Editing a minibinder against a YigZ family protein

The target was a YigZ family protein from Bacillota, or possibly one domain of it.

Target sequence: MYKSVLKDGSDEFIEKKSRFIGYGFKVQTEEEALEKIDNIKKIHRDATHNCSAYIIGEDKMIQRYNDDGEPSGTAGVPMLEVLKKEDLTDVCIVVTRYFGGILLGAGGLVRAYSKGAKIAIDSSVIVNMVEYEKLSINYDYTHHGTINNYLMNNNYKILREEFLESVTVEIHNKKDDKSLIDELMDITAGTVKIKKIKDEILPCKDGKIIYEN

Starting binder sequence: MKLVFSDGLLKLLDEFDVDKEKFEELFEEMEEEASDLGDIFEVTFENASGDEVELTMMKIDDGIQVFLETEDDFSGLYFHFNDDDEIEDVELE

Predicted starting complex, target first:
């Protein structure tokens, strides 16, 4: 399990007439992060600064930042620290600044870029990336009412249902969670057939899988 | 954290005419108010010459960023923690 963002997002604010636009991106490689940064620089080529930070990898070994012409340490470092404080990886942020004519000072810059990074990741929706198994569950029609009630009461989403000679349903079960399997064996007196279709890593928030990005 | 007055820190304080004792007082205040990663401590005070100075400190993963500024001047340092949790300066510029 690791923390990341669900989607690309943006938000903005004004501080002492400067406009700050925070962008958050879900990325899996440094090459992807650099592409996102370069694209923002092209869109905002007239901006005073396009500062960036990213953390990549399950081990978080790739950590980079760029102040893009702001005084050293005033932009990229605050942005990177926001990512670290939230324990995020596979995330790239860019904070674009259009200078409004009023200097913010060192403290003002640190605060503004920290806020820019925070609104960027909030708009990108922070999630936990959790390992699941997609299971096919096959059982006799006599068990359908009980099994369906169990799945509903325990907040399993039925991804697919087939009614043939027997009932087949597909669900996601958290990896290494045996409580579902044990209950289905109990309900069916051991006759349920359970097959793993595939392993998946799914975005979760508040303990629930997010279906439909 | 243990504060050590390195050559770099002493030069920064001298540049802005900030008393060693005043900085130590503010550093202790920072440790009480802004001890978590990414916390920002800011204060405005008068230096030894009576000029208004702003101090900004932010705790980062392996050290502390420190900036001192007046209306006309701005300088900063990055301090790295050594093996004894002592602060060693590393200049940002």
């Amino acid at each position: 399990m690791y923390k990341s963002v669900l989607k690309d997002g943006s938000d903005e604010f004004i501080e002492k007439k400067s406009r700050f636009i925070g962008y958050g991106f879900k990325v899996q490689t440094e090459e992807e992060a650099l592409e996102k940064i370069d694209n923002i620089k092209k869109i905002h080529r007239d901006a005073t600064h396009n500062c960036s930070a990213y953390i990549i990898g399950e081990d978080k070994m790739i950590q980079r930042y760029n102040d893009d012409g702001e005084p050293s340490g005033t932009a990229g470092v605050p942005m990177l620290e926001v990512l670290k404080k939230e324990d995020l990886t596979d995330v790239c942020i860019v904070v674009t600044r259009y200078f409004g004519g009023i200097l913010l000072g060192a403290g003002g810059l640190v605060r503004a870029y920290s806020k820019g990074a925070k609104i960027a990741i909030d708009s990108s929706v922070i999630v936990n990336m959790v390992e699941y198994e997609k299971l096919s569950i096959n059982y006799d029609y006599t068990h359908h009412g009980t099994i369906n009630n169990y799945l509903m009461n325990n907040n399993y989403k039925i991804l697919r249902e087939e009614f043939l000679e027997s009932v087949t349903v597909e669900i996601h079960n958290k990896k290494d969670d045996k409580s579902l399997i044990d209950e289905l064996m109990d309900i069916t007196a051991g006759t349920v057939k359970i097959k793993k279709i595939k392993d998946e890593i799914l975005p979760c928030k508040d303990g629930k899988i997010i279906y439909e990005n | 954290m243990k504060l050590v007055f390195s050559d770099g820190l002493l030069k920064l304080l001298d540049e802005f005419d900030v008393d060693k004792e005043k900085f130590e007082e503010l550093f202790e205040e920072m440790e009480e108010e802004a001890s978590d990663l990414g916390d920002i401590f800011e204060v405005t005070f008068e230096n030894a010459s009576g000029d208004e100075v702003e101090l900004t400190m932010m705790k980062i993963d392996d050290g502390i960023q420190v900036f001192l500024e007046t209306e006309d001047d701005f300088s900063g340092l990055y301090f790295h923690f050594n093996d004894d949790d002592e602060i060693e300066d590393v200049e940002l510029e």

Every effect below came from comparing computed models of the complex, so structures and outcomes alike are predictions rather than measurements.

The first candidate carried E42N, in the binder's first strand, where Glu42 formed a salt bridge with the target's Arg111. Judged against the starting design, the predicted effect on binding was neutral. Asn42 hydrogen-bonded to the same arginine, and the binder's Glu69 gained a hydrogen bond to the backbone of target Gly107. A neutral polar partner apparently served Arg111 about as well as a charged one. The starting design was kept.

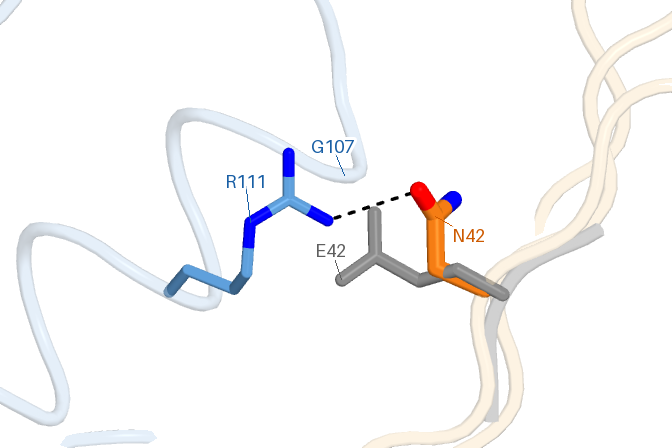
E42N near the target's Gly107 and Arg111, with the old side chain in gray, the new one in orange and target residues in blue. Each close-up shows one of several predicted models, with close polar atoms joined by dashes; the discussion ignores those that don't recur across predictions.

Next came L37D/I40Q. The binder's Leu37, in a loop, only grazed the target's Glu81, Lys84 and Lys85, while Ile40, in the first strand, lay against target Val110 and Arg111. The pair was expected to leave affinity intact. Asp37 stayed marginal, and Gln40 kept the Val110 contact while trading Arg111 for a hydrogen bond to the target's Gly107 backbone. That bond may have offset the lost packing. Neither edit was retained.

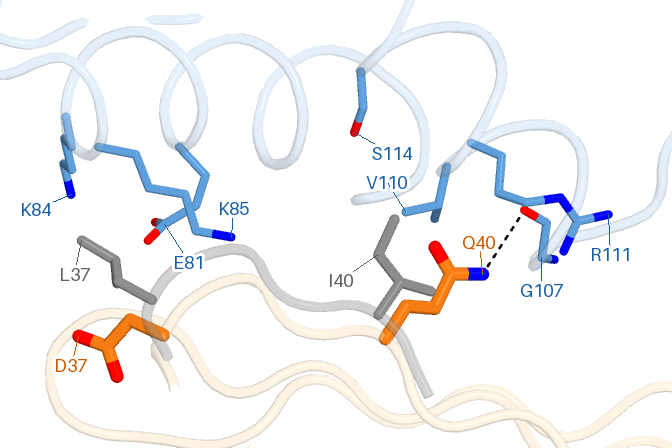
L37D/I40Q with the target's Glu81, Lys84, Lys85, Gly107, Val110 and Arg111.

In D39N/E93Q, two binder acids became amides. Asp39, in the first strand, had a salt bridge to the target's Lys85, and the terminal Glu93 brushed target Ser72. With these swapped in, the binder was predicted to bind much like the starting design. Asn39 hardly reached Lys85, and Gln93 only skimmed target Pro71. The salt bridge seemed dispensable, as solvent-exposed ion pairs often are. The starting design stayed in place.

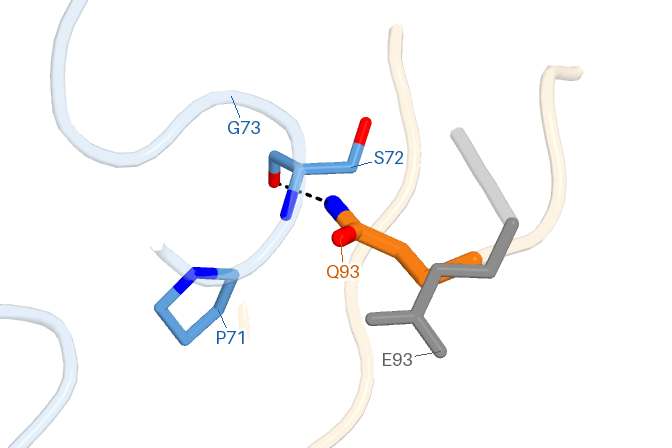
E93Q beside the target's Pro71, Ser72 and Gly73.

The candidate E42M returned to the binder glutamate paired with the target's Arg111. It was classed in the prediction as affinity-preserving. Met42 rested against target Gly107 and Arg111, so nonpolar contact probably stood in for the charge pair. With asparagine also accepted, this position looked tolerant. Glu42 was kept.

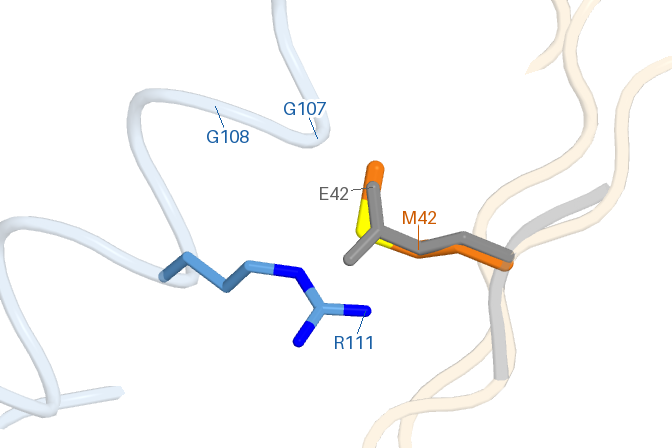
E42M with the target's Gly107, Gly108 and Arg111.

I40V/E69M/E93Y changed three binder residues. Ile40 touched the target's Val110 and Arg111, and Glu93 lay just within reach of target Ser72. Glu69, in the third strand, sat against target Gly105 and Ala106 and hydrogen-bonded to the Ala106 backbone. As a result of these edits, predicted affinity was lost. The binder could not be placed reliably, leaving no new contacts to interpret. Methionine cannot reproduce a carboxylate's hydrogen bond, which made E69M a suspect, but this candidate could not separate the three edits. It was dropped.

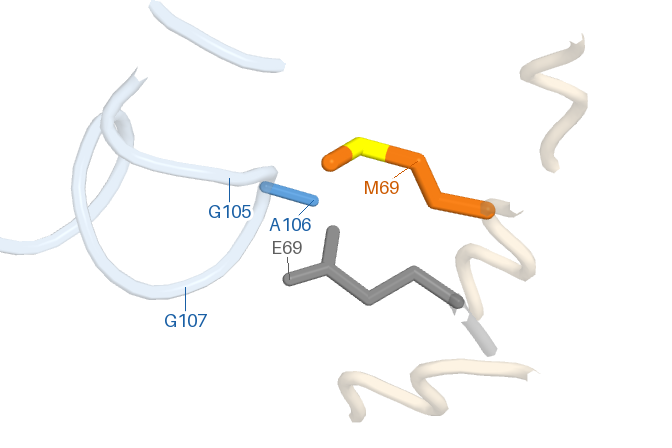
E69M near the target's Gly105, Ala106 and Gly107.

L37P/Q65L combined an edit at the binder's peripheral Leu37 with one in its third strand, where Gln65 touched the target's Gly73 and hydrogen-bonded to its backbone. The computed effect on binding, relative to the starting design, was an improvement. Pro37 remained at the fringe, while Leu65 gave up the hydrogen bond and packed against target Gly73 and Pro78. Nearby, the binder's Met58 shifted from target Val77 to Glu81, and its Ile60 took up Val77. Leucine plausibly suited this nonpolar patch, and proline may have stiffened the loop, though neither was tested alone. This became the best design so far.

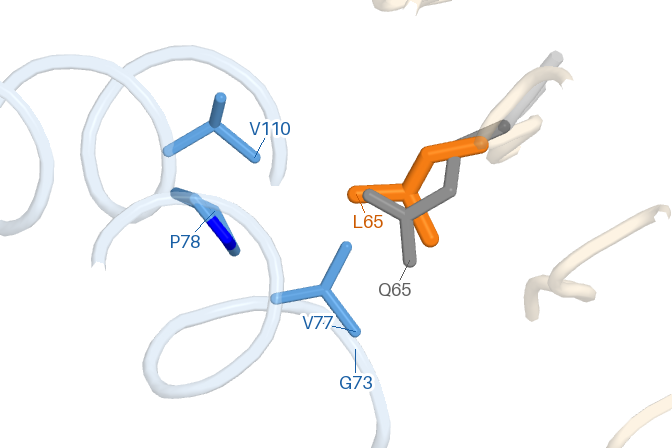
Q65L among the target's Gly73, Val77, Pro78 and Val110.

E69R put a long, positive side chain in place of the binder glutamate that touched the target's Gly105 and bonded to the Ala106 backbone. This edit was expected to lower affinity sharply relative to the best design so far. No dependable binding position emerged. Backbone NH groups at the start of a helix, where Ala106 lies, favor hydrogen-bond acceptors and negative charge, and arginine's side chain offers neither. That likely explained the loss, and Glu69 stayed.

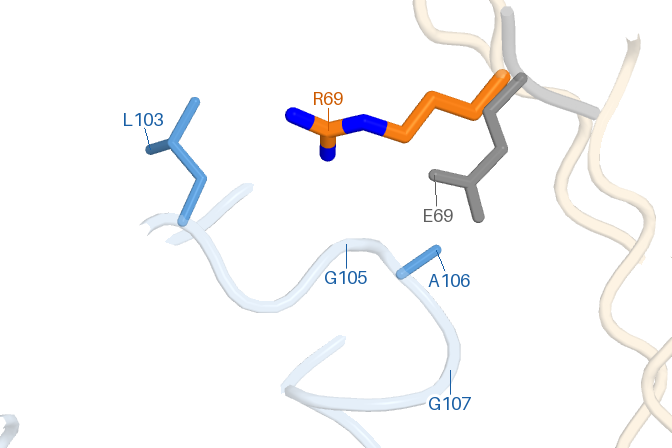
E69R with the target's Leu103, Gly105, Ala106 and Gly107.

I60M/D61I altered the binder's second strand and the loop after it. Ile60 contacted the target's Val77 and Glu81, while Asp61 leaned on target Lys84 and made a backbone hydrogen bond to Glu81. With both swapped in, the model indicated a stronger binder. Met60 touched only Glu81, and the binder's Leu65 lost target Gly73. Ile61 kept the backbone bond and packed on both Glu81 and Lys84. Charged residues have nonpolar stems, and covering these may have helped, as may removing an acid from beside Glu81. Both edits were carried forward, their separate shares unknown.

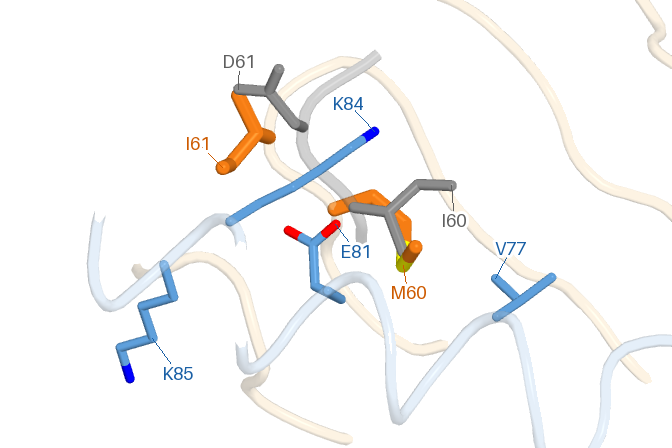
I60M/D61I facing the target's Val77, Glu81, Lys84 and Lys85.

The next candidate was I40R/E42D/E69D. The binder's Ile40 and Glu42 both met the target's Arg111, with Ile40 also on Val110, and Glu69 held the target's Gly105 and Ala106. The variant was predicted to be strongly affinity-lowering. It had no trustworthy pose, so explanations were tentative. Arg40 would bring positive charge close to Arg111, and each aspartate has less reach than the glutamate it replaced. All three edits were discarded.

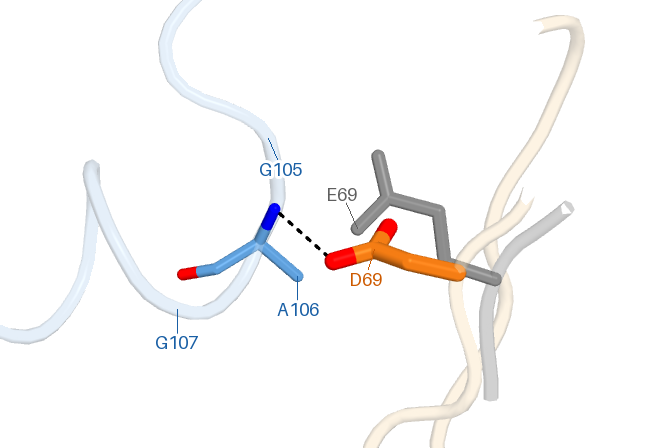
E69D near the target's Gly105, Ala106 and Gly107.

I40V, now alone, removed one carbon from the binder side chain lying on the target's Val110 and Arg111. As a result, affinity was gained in the prediction. Val40 retained only Arg111, but three contacts appeared elsewhere: binder Thr56 with target Ala106, binder Ile61 with target Lys85, and binder Tyr78 with target Val77. The smaller residue may have let the sheet settle closer. This also suggested that valine had not caused the earlier loss with I40V/E69M/E93Y. Val40 joined the best design so far.

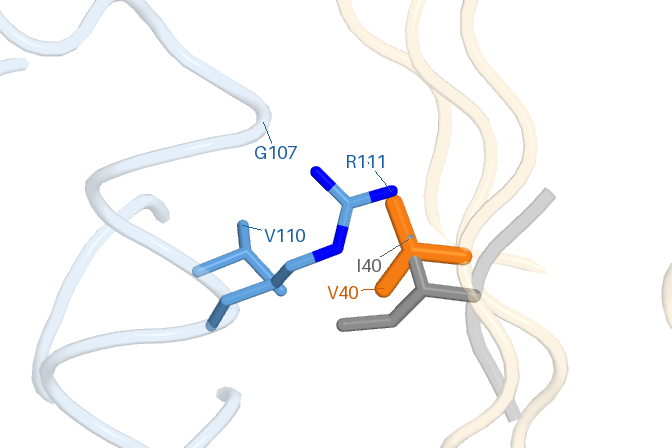
I40V beside the target's Gly107, Val110 and Arg111.

M58Y/F67M changed the middle of the binding face. The binder's Met58, in the second strand, touched the target's Pro78, Glu81 and Val110, and Phe67, in the third, covered target Gly73, Thr74, Ala106 and Val110. The predicted effect on binding was a large reduction. Tyr58 kept its predecessor's partners, but Met67 reached only Ala106. The binder's Leu65 slid off target Val77 and Pro78 onto Gly73, and its Tyr78 lost Val77, although Met60 gained it. Losing the broad phenyl ring, crowding by tyrosine, or both could have upset the fit. Neither edit was kept.

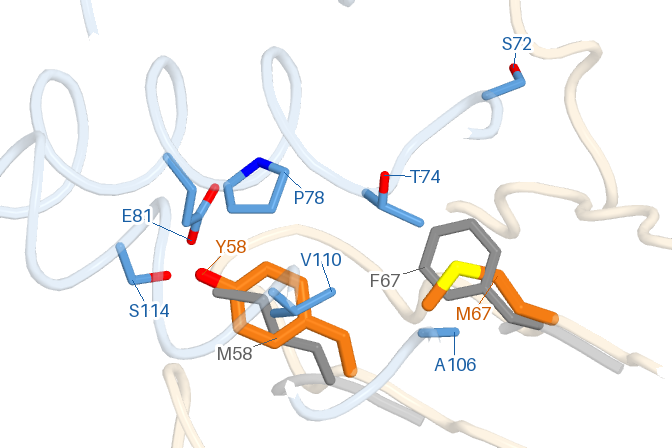
M58Y/F67M with the target's Thr74, Pro78, Glu81, Ala106 and Val110.

E93P replaced the binder's terminal glutamate, whose backbone by then hydrogen-bonded to the target's Ser72. It was expected to leave affinity essentially unchanged. Pro93 lost that bond and lay against target Tyr65. Proline packs well on aromatic rings, so the exchange was perhaps an even one. The edit was not adopted here.

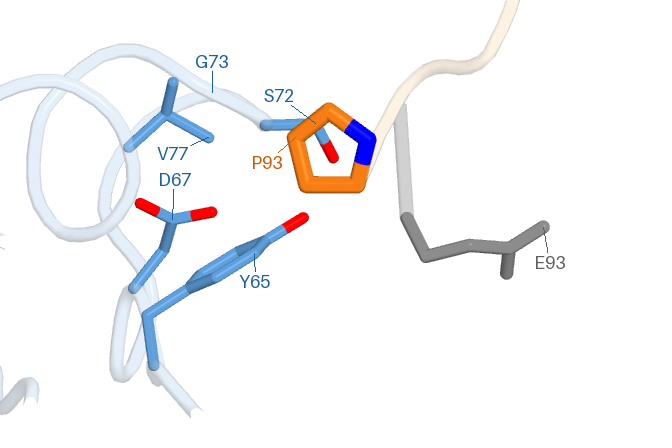
E93P near the target's Tyr65, Ser72 and Gly73.

In V40I/E69D/F74Y, the binder residues edited were Val40, on the target's Arg111, Glu69, bonded to the target's Ala106 backbone, and Phe74, in the fourth strand, against target Pro71 and Thr74. With these substitutions, the design was predicted to be a far weaker binder. Ile40 regained target Val110, but Asp69 scarcely reached Ala106, and Tyr74 kept only Pro71. The binder's Thr56 also lost Ala106, and its Glu93 lost the bond to target Ser72. Aspartate seemed too short to replace Glu69, although undoing the valine edit or adding the hydroxyl could also have contributed. The candidate was set aside.

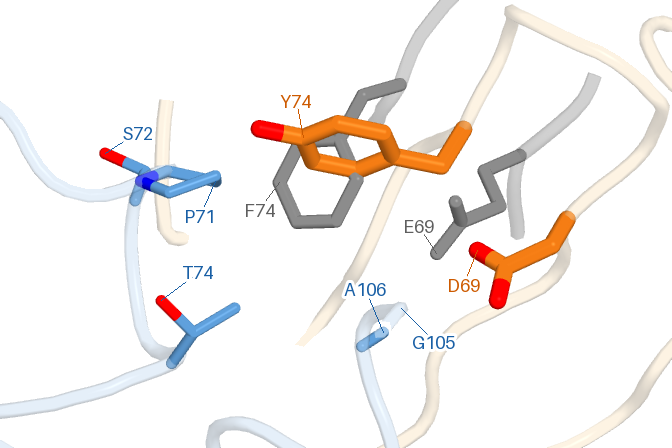
E69D/F74Y with the target's Pro71, Thr74, Gly105 and Ala106.

F74I/S75I/E93P involved the binder's Phe74, on the target's Pro71 and Thr74, its neighbor Ser75, which had no lasting target contact, and Glu93, with its backbone bond to target Ser72. The prediction marked this variant as affinity-enhancing. Ile74 touched only Pro71, and Ile75 made no steady contact. Pro93 both packed on target Tyr65 and held the Ser72 bond. The binder's Glu42 also gained contact with target Gly107, and its Glu69 with Gly105. Since E93P alone had been neutral, the gain probably needed at least one isoleucine, a residue that favors strands. All three edits entered the best design so far.

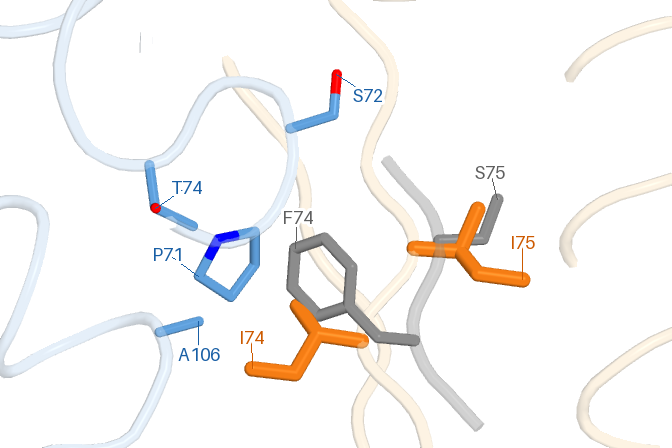
F74I/S75I near the target's Pro71, Ser72, Thr74 and Ala106.

D19S changed a binder loop residue that had no persistent contact with the target. As a result of the edit, predicted affinity was neither gained nor lost. Ser19 likewise stayed clear of the interface, which probably explained the indifference. Asp19 was retained.

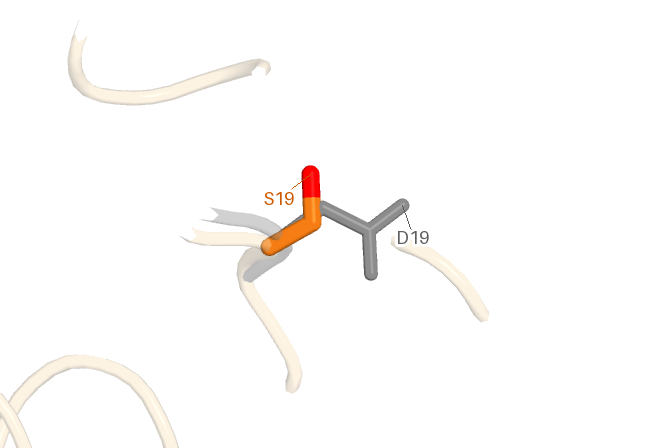
D19S, with no target residue close enough to be drawn.

K20E/V90I edited the binder's second helix and fifth strand, at positions without steady target contacts. Against the best design so far, the computed effect on binding was neutral. Neither new residue engaged the target, so even a charge reversal apparently mattered little there. Both edits were left out.

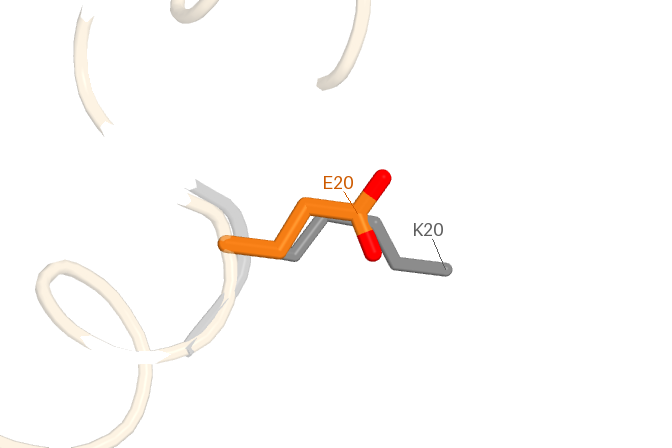
K20E, with no target residue near enough to be shown.

The best design overall was therefore the one completed by F74I/S75I/E93P. It carried L37P/I40V/I60M/D61I/Q65L/F74I/S75I/E93P, had a confidently modelled interface, and was predicted to bind far better than the starting design.

Final binder sequence: MKLVFSDGLLKLLDEFDVDKEKFEELFEEMEEEASDPGDVFEVTFENASGDEVELTMMKMIDGILVFLETEDDIIGLYFHFNDDDEIEDVELP

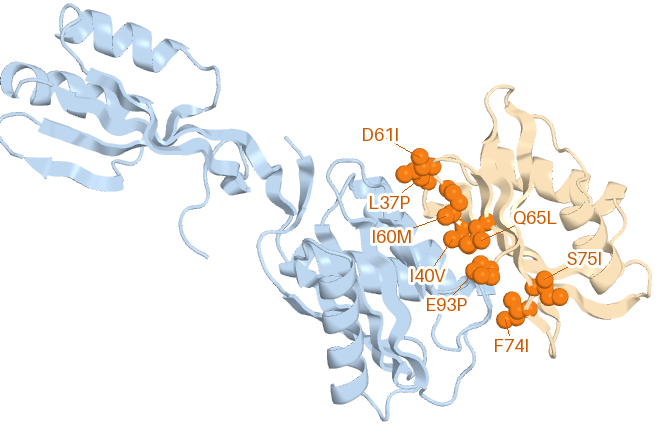
The whole final complex, with the target in pale blue, the binder in pale orange and side chains that differ from the start as orange spheres.

Taken together, the predictions favored a largely nonpolar sheet face with one well-placed acid. That acid was the binder's Glu69, hydrogen-bonded to the target's Ala106 backbone. Every candidate that replaced it fared worse, though only arginine was tested alone. In the center, the predictions favored keeping binder Phe67 over target Gly73, Thr74, Ala106 and Val110, with Met58 on target Pro78. The binder's Thr56 and Tyr78, never edited, added packing on target Ala106 and Val77, respectively.

Around this center, the favored binder residues were a small valine at 40 against target Val110 and Arg111, leucine at 65 on target Val77 and Pro78, and methionine and isoleucine at 60 and 61 along the target helix bearing Glu81, Lys84 and Lys85. Isoleucines at 74 and 75 and proline at 37 and 93 also belonged to favored combinations, without individual credit. The salt bridges from binder positions 39 and 42 appeared optional, and edits away from the interface made little difference. The predictions argued against shortening, neutralizing or reversing the acid at 69, and against exchanging the central methionine and phenylalanine for tyrosine and methionine together.